# Fitting an antibody to TusC

How does an antibody grip a surface that is both oily and charged? This site on TusC, a sulfurtransferase complex subunit from Pontibacterium, places hydrophobic helical side chains beside acidic groups, which are costly to take out of water without a partner.

Target sequence: MPDKKKVLIINRRAPYGRSNARDSLDVALTCGVFEMPISILFADDGVFQLIGNHQAGDIGQKNLSANLAALPMYDIDQLFVCTESLNTHGLTFDSLEHSATQLDQTAIQQLIQDHDVVLTF

Starting Fv: VH: EVQLVESGGGLVKPGGSLRLSCAASGFDISLFIIHWVRQAPGKGLEWVSSIFEILDRIYYADSVKGRFTISRDNSGNSLFLQMNSLRVEDTAVYYCARLPVRRRSGDDRTYLVNWGQGTLVTVSS VL: QSVLTQTPSASGTPGQRVTISCSGSRSIIGDNYMYWFQQFPGAAPQLLIYRDNNRLSGVPARFSGSKSDTSASLAISGLRSEDEAHYYCAARVGSGLSEVFGGGTKVTVL

Predicted complex (target, then binder):
């Protein structure tokens, strides 16, 4: 079996007001179904996707928090969060509802270099 | 305990309809791809349909498109397969299944896979 | 016709090696992970091999899988009477979530 391309998704948008978070989740789960290696980095306003209390009615979408909980079921457990983005928004790592590994800017650069395809949402 | 249980099979004349049910226990059916797979008597396995509720994706085999419809039980952990315009060649045991979903854990890379026991649909005059 | 073609039957005596073949296009076999299911009479299929050549936990070591771009194989070394069953190759294919199964191979233990 030839090695599959390694995919990195970078989520930069909050989970409300736009469909970016749902579109990113669609790509991630589809990659997982086809067993493509995938990592997800949450940066900028995207860090809010890792905070609880998303309500489907409030964002006009399916329950994003419940859907993010499905990622480990599809072997998508390489989740990363930008430390600078957390600090900028006054969020603590302990406030996140989902497991992620904090990365500084140097580690983010290395993460990007380690992947064959990078998609930004 | 993880289980999938099919029901609703029976004898029906060509052109008739049946609705099959697939009830799940031990896991949230909405988080996984669930398949309908059928097996005619003495024959092999044939994929019929799939649903991935998280992504609002439903797929059908060409042989059943336009005649079969998957839907979700709004109040339960179940799926339905509505079968219309049934033909003799639709005669089969119908399984619902959670087919392999990769899960990495330690040294044991166990795939999640579950099949129901099946429900027989017989289409004959 | 199934797009995955299996030999319809195979047989051997206890202790022998039996090989089951599954043929198809590169776009199905070469480009996708192959799975093997075992089905006993009156029962639902059970997963045996995943990702071409990995045994599911609890599957005896005498079962092994392999593949090339257009063929996949399941081998049973040291055949036992309890291995008498139907065996199916399968792949997840297409842009959607569809599955393709081979036509099945009946293994008979003589």
């Amino acid at each position: 079996m030839p090695d599959k391309k390694k995919v990195l998704i970078i989520n930069r948008r909050a989970p409300y007001g736009r469909s970016n978070a749902r579109d990113s989740l669609d790509v991630a789960l589809t990659c997982g179904v086809f067993e493509m290696p995938i990592s997800i980095l949450f940066a900028d306003d995207g860090v809010f996707q890792l905070i609880g209390n998303h309500q489907a009615g409030d964002i006009g979408q399916k329950n994003l928090s419940a859907n993010l909980a499905a990622l480990p079921m599809y072997d998508i457990d390489q989740l990363f969060v930008c430390t600078e983005s957390l600090n900028t928004h006054g969020l603590t790592f302990d406030s996140l509802e989902h497991s992620a590994t904090q990365l500084d800017q140097t580690a983010i650069q290395q993460l990007i270099q380690d992947h064959d395809v990078v998609l930004t949402f | 305990e993880v289980q999938l249980v099919e029901s609703g099979g029976g004898l029906v004349k060509p052109g008739g309809s049946l609705r099959l049910s697939c009830a799940a226990s031990g896991f949230d059916i909405s988080l996984f791809i669930i398949h309908w797979v059928r097996q005619a008597p003495g024959k092999g396995l044939e994929w019929v349909s799939s649903i991935f509720e998280i992504l609002d994706r439903i797929y059908y085999a060409d042989s059943v498109k336009g005649r079969f419809t998957i839907s979700r039980d709004n109040s339960g952990n179940s799926l339905f397969l509505q079968m219309n315009s049934l033909r003799v060649e639709d005669t089969a045991v119908y399984y619902c299944a959670r087919l392999p979903v990769r899960r990495r854990s330690g040294d044991d890379r166990t795939y999640l896979v579950n099949w129901g026991q099946g429900t027989l649909v017989t289409v004959s005059s | 016709q199934s797009v995955l073609t299996q030999t319809p039957s195979a047989s051997g005596t206890p202790g022998q090696r039996v090989t089951i073949s599954c043929s198809g296009s590169r776009s199905i076999i070469g480009d996708n992970y192959m799975y093997w299911f075992q089905q006993f009479p009156g029962a639902a299929p059970q997963l045996l091999i995943y990702r071409d050549n990995n045994r599911l936990s609890g599957v005896p070591a005498r079962f092994s899988g392999s593949k090339s771009d257009t063929s996949a194989s399941l081998a049973i070394s040291g055949l036992r009477s309890e291995d008498e069953a139907h065996y199916y190759c399968a792949a997840r294919v297409g842009s959607g979530l569809s599955e393709v199964f081979g036509g099945g191979t009946k293994v008979t233990v003589l």

Every structure and effect described here comes from computational prediction, not measurement. Numbering is sequential along each chain. Antibody residues carry VH or VL, and unmarked residues belong to TusC. Each mutant is compared with the template, the best design so far.

## The VH loops and the VL edge

With L to D at VH position 55, does the antibody hold on as well as before? No, it is predicted to hold far less well. VH L55, in CDR-H2, rests against D26 and L29. The mutant cannot be placed reliably, but aspartate presumably sacrifices that packing and repels D26.

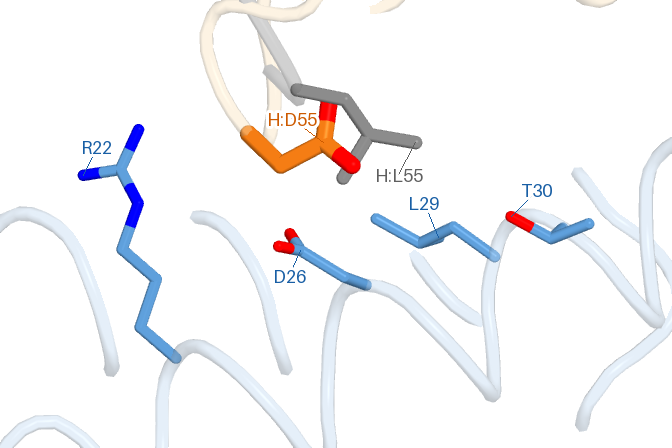
L to D at VH position 55 near D26 and L29, with the old side chain gray, the new orange and target residues blue. Here and below, any dashes link polar atoms that lie close in one sampled model; some don't hold up in repeat predictions, and the text doesn't count them.

Do F to T at VH position 52 and R to Y at VH position 102 make a stronger binder? No, a weaker one is predicted, with no dependable structure. VH F52 lies against L29 and Y74, while VH R102 touches E35 and forms a salt bridge with D75. Lost bulk, lost charge or both could be responsible.

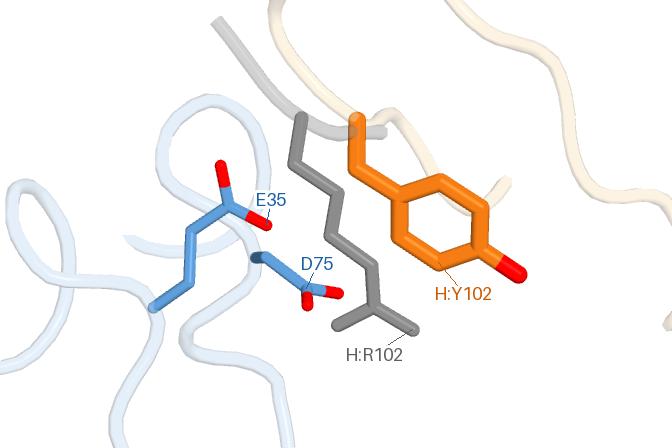
R to Y at VH position 102, with E35 and D75.

What is the effect of L to I at VH position 55 with Y to W at VL position 33? Unfavourable: modelled binding suffers, and the pose is uncertain. Isoleucine branches nearer the backbone and may fit D26 and L29 poorly, or tryptophan may crowd the spot where VL Y33 meets K4 and E35.

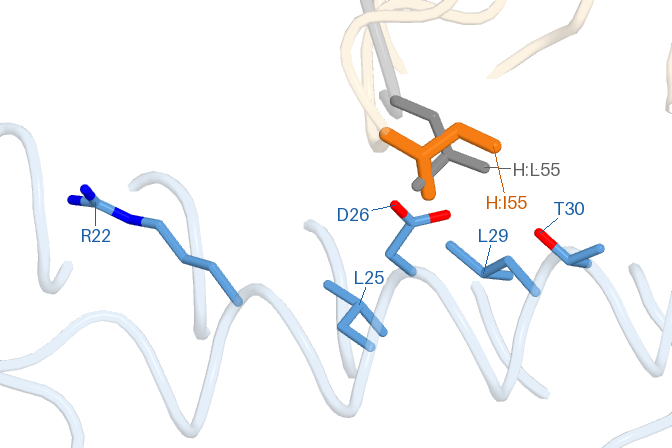
L to I at VH position 55, with L25, D26 and L29.

Does R to D at VH position 104 damage the interface? Yes, binding is expected to suffer. VH R104, in CDR-H3, pairs with D75 and D77. No clear arrangement emerges for the mutant, but reversing the charge probably turns attraction into repulsion.

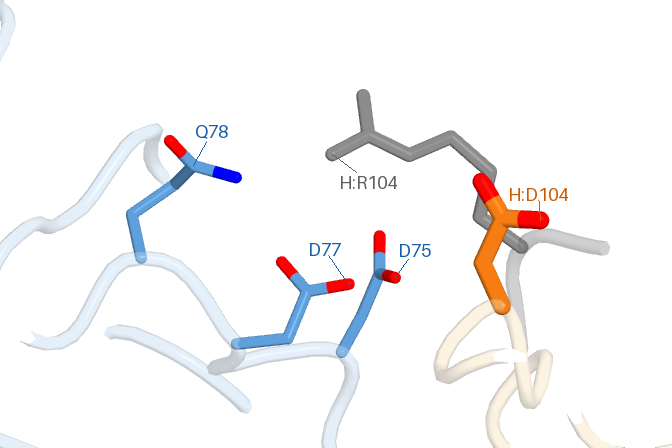
R to D at VH position 104, with D75 and D77.

Would you expect Y to I at VL position 33 to help? Yes, predicted binding improves, and this mutant becomes the template. Tyrosine lies against K4 and E35, whereas isoleucine meets F34 and E35. VL Y50 replaces VH Y111 in touching and hydrogen bonding to E35. A compact hydrophobic group beside F34 may be worth the cost of bringing VL R51 near the similarly charged K4.

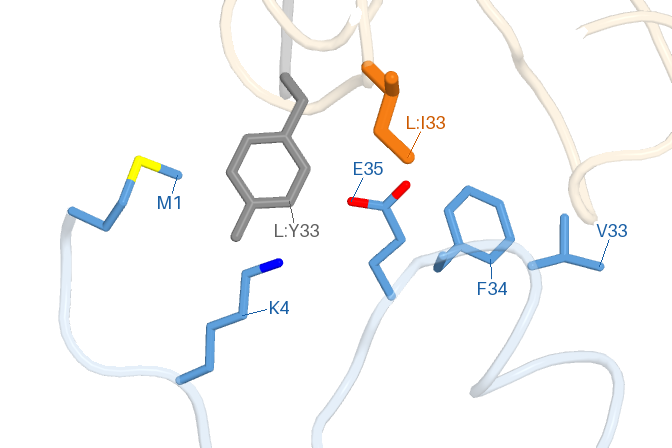
Y to I at VL position 33, with K4, F34 and E35.

With F to M at VH position 52 and L to Y at VH position 55, is the grip as good as before? No, it is computed to be far poorer, leaving the pose unresolved. Both original residues touch L29, so a flexible methionine and a bulky tyrosine may together spoil one shared patch.

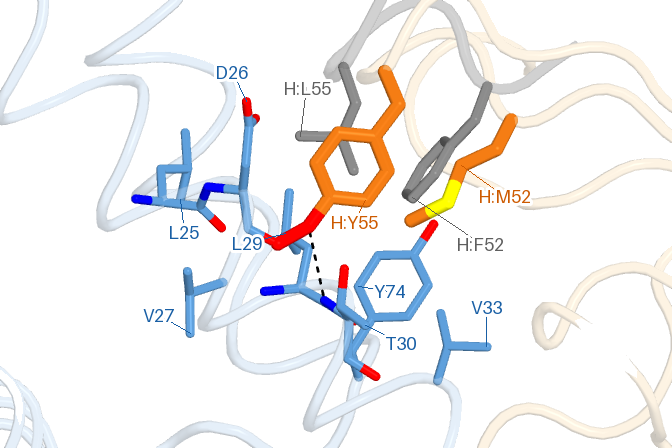
F to M at VH position 52 and L to Y at VH position 55, with D26, L29 and Y74.

Is binding stronger with I to Y at VL position 33 and S to A at VL position 95? No, it is predicted to be weaker. Tyrosine returns to K4, giving up F34, and VL Y50 leaves E35. VL position 95 only grazes the target with either side chain, so the reversion is the likelier cause.

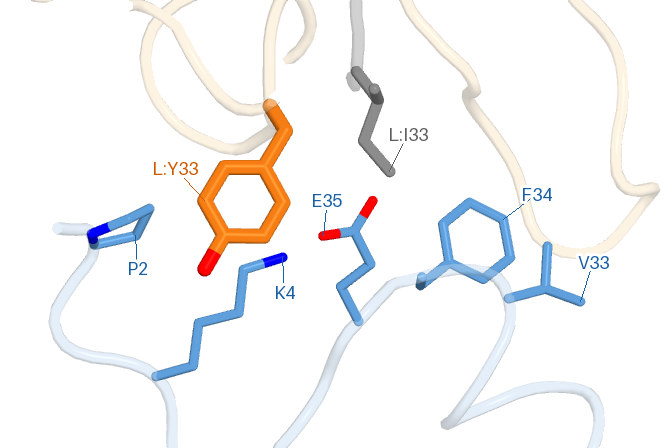
I to Y at VL position 33, with K4, F34 and E35.

How would you characterise R to A at VH position 102 with G to V at VL position 94? Very unfavourable: modelled binding falls sharply, and no trustworthy complex results. Alanine cannot keep the template's salt bridges to E35 and D75. Valine might also strain CDR-L3, where VL G94 brushes F34.

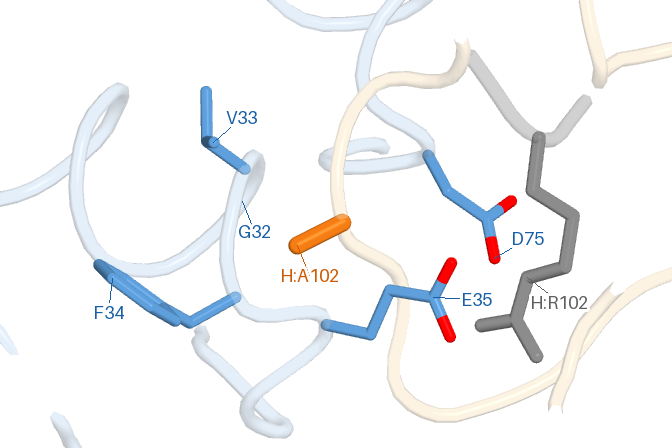
R to A at VH position 102, laid onto the template's pose, with E35 and D75.

## The helical face and its rim

Do F to I at VH position 32 and F to W at VH position 52 harm the interface? No, predicted binding improves greatly, and both enter the template. VH I32 keeps the contact with M73 and adds Y74, while VH W52 keeps L29 and Y74 and adds V33. Nearby, VH L31 gains A69 and A70, and VH I33 leaves V33 and takes over the backbone hydrogen bond to Y74 from VH L31. The hydrophobic face seems better filled, though neither mutation can be credited alone.

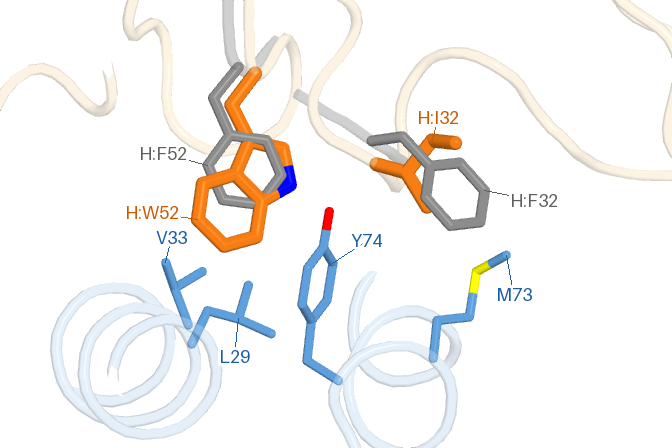
F to I at VH position 32 and F to W at VH position 52, with L29, V33, M73 and Y74.

Should I to Q at VH position 54 with R to F at VH position 104 aid engagement? No, the pair is expected to hinder it severely. The new contacts are unknown, but phenylalanine cannot replace the salt bridges to D75 and D77, and glutamine may disturb packing against N67.

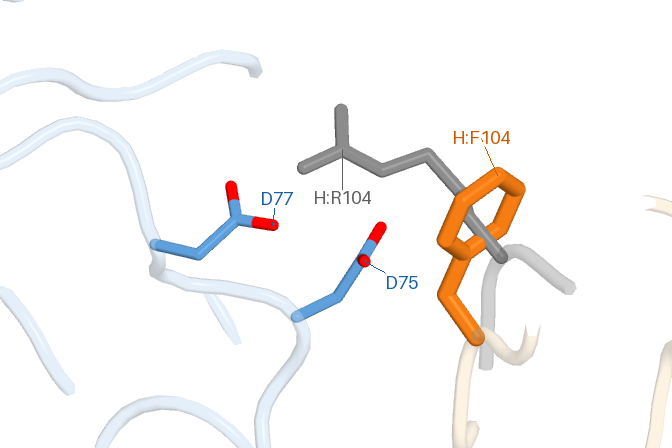
R to F at VH position 104, with D75 and D77.

After R to K at VH position 57, does the antibody still hold on? Yes, about as well in the prediction, so the template keeps arginine. Lysine preserves the salt bridge to D26 but drops the hydrogen bond to T30, suggesting that this bond is dispensable.

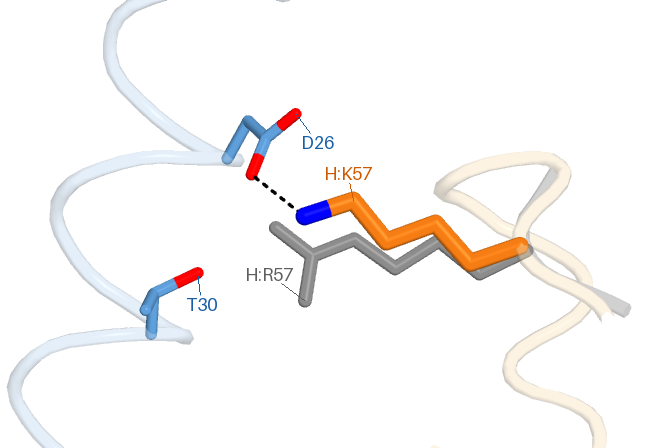
R to K at VH position 57, with D26 and T30.

Does R to A at VH position 109 give a stronger binder? No, computed binding is about the same, and the template stays. Neither side chain makes lasting contact with TusC. VH R104 loses its salt bridge to D77, apparently at little cost.

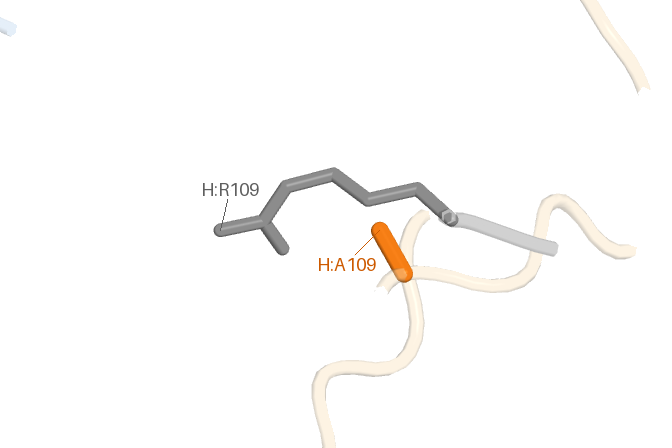
R to A at VH position 109, with no target residue close enough to draw.

What follows from I to D at VH position 33 with R to Y at VH position 103? Predicted binding improves, making this the template. VH D33 retains the backbone hydrogen bond to Y74 and also bonds to it through the side chain. Where VH R103 only skims D75, tyrosine settles against P72 and M73. Either the polar partnership or the added packing could explain the gain.

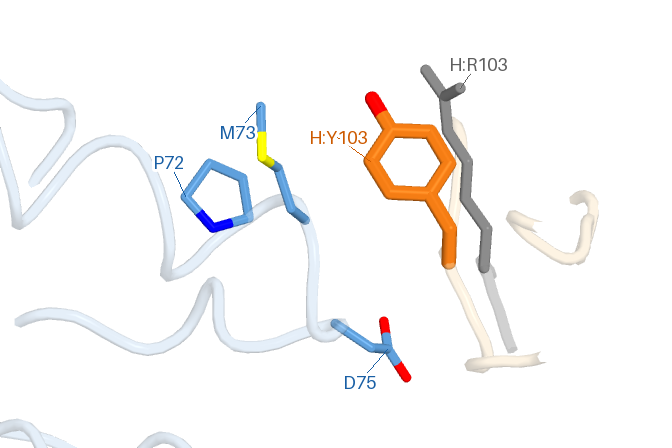
R to Y at VH position 103, with P72, M73 and D75.

Is I to E at VH position 54 damaging? Yes, binding is expected to suffer badly, with no settled pose. VH I54 sits against N67, where a carboxylate would plausibly be partly buried without a compensating charge.

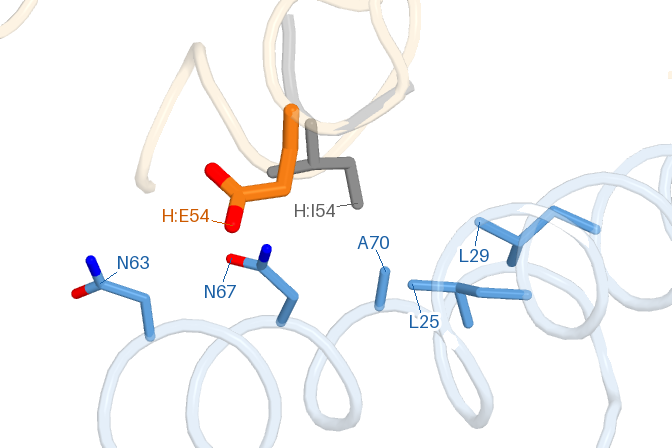
I to E at VH position 54, laid onto the template's pose, with L25, L29 and N67.

Would L to Y at VH position 31 with Y to R at VH position 103 help? No, modelled engagement weakens. VH Y31 keeps A70 and M73 but loses N67 and A69, and VH R103 trades P72 and M73 for a glancing touch on D75. Both losses of packing may contribute.

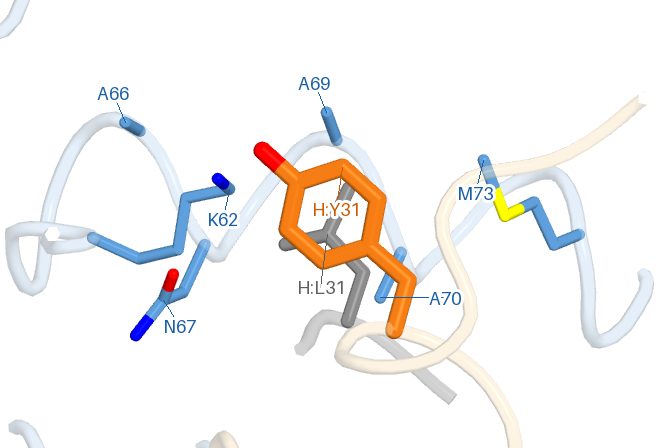
L to Y at VH position 31, with N67, A69, A70 and M73.

## The whole interface

The best design, predicted to bind far better than the start, combines VL I33 with VH I32, VH D33, VH W52 and VH Y103.

Its sequence: VH: EVQLVESGGGLVKPGGSLRLSCAASGFDISLIDIHWVRQAPGKGLEWVSSIWEILDRIYYADSVKGRFTISRDNSGNSLFLQMNSLRVEDTAVYYCARLPVRYRSGDDRTYLVNWGQGTLVTVSS VL: QSVLTQTPSASGTPGQRVTISCSGSRSIIGDNIMYWFQQFPGAAPQLLIYRDNNRLSGVPARFSGSKSDTSASLAISGLRSEDEAHYYCAARVGSGLSEVFGGGTKVTVL

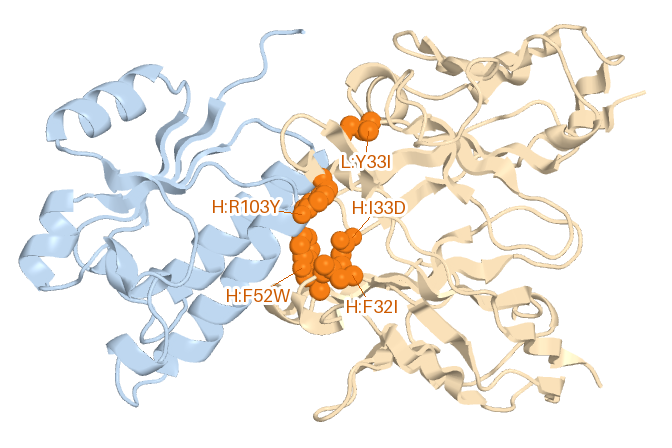
The final complex, with TusC pale blue, the antibody pale orange and side chains that differ from the start as orange spheres.

So what does TusC want? The predictions favour a hydrophobic centre over L29, V33, M73 and Y74, with aliphatic side chains at VH positions 31, 32, 54 and 55 and a large aromatic at VH position 52. They also favour a hydrogen bond partner for Y74 at VH position 33 together with a ring at VH position 103, and a compact hydrophobe beside F34 at VL position 33.

Around that centre, they favour positive charge: arginine at VH positions 102 and 104 for E35 and D75, and arginine or lysine at VH position 57 for D26. VH D56 complements R22, but acids are best avoided at VH positions 54, 55 and 104, where each alone weakens predicted binding.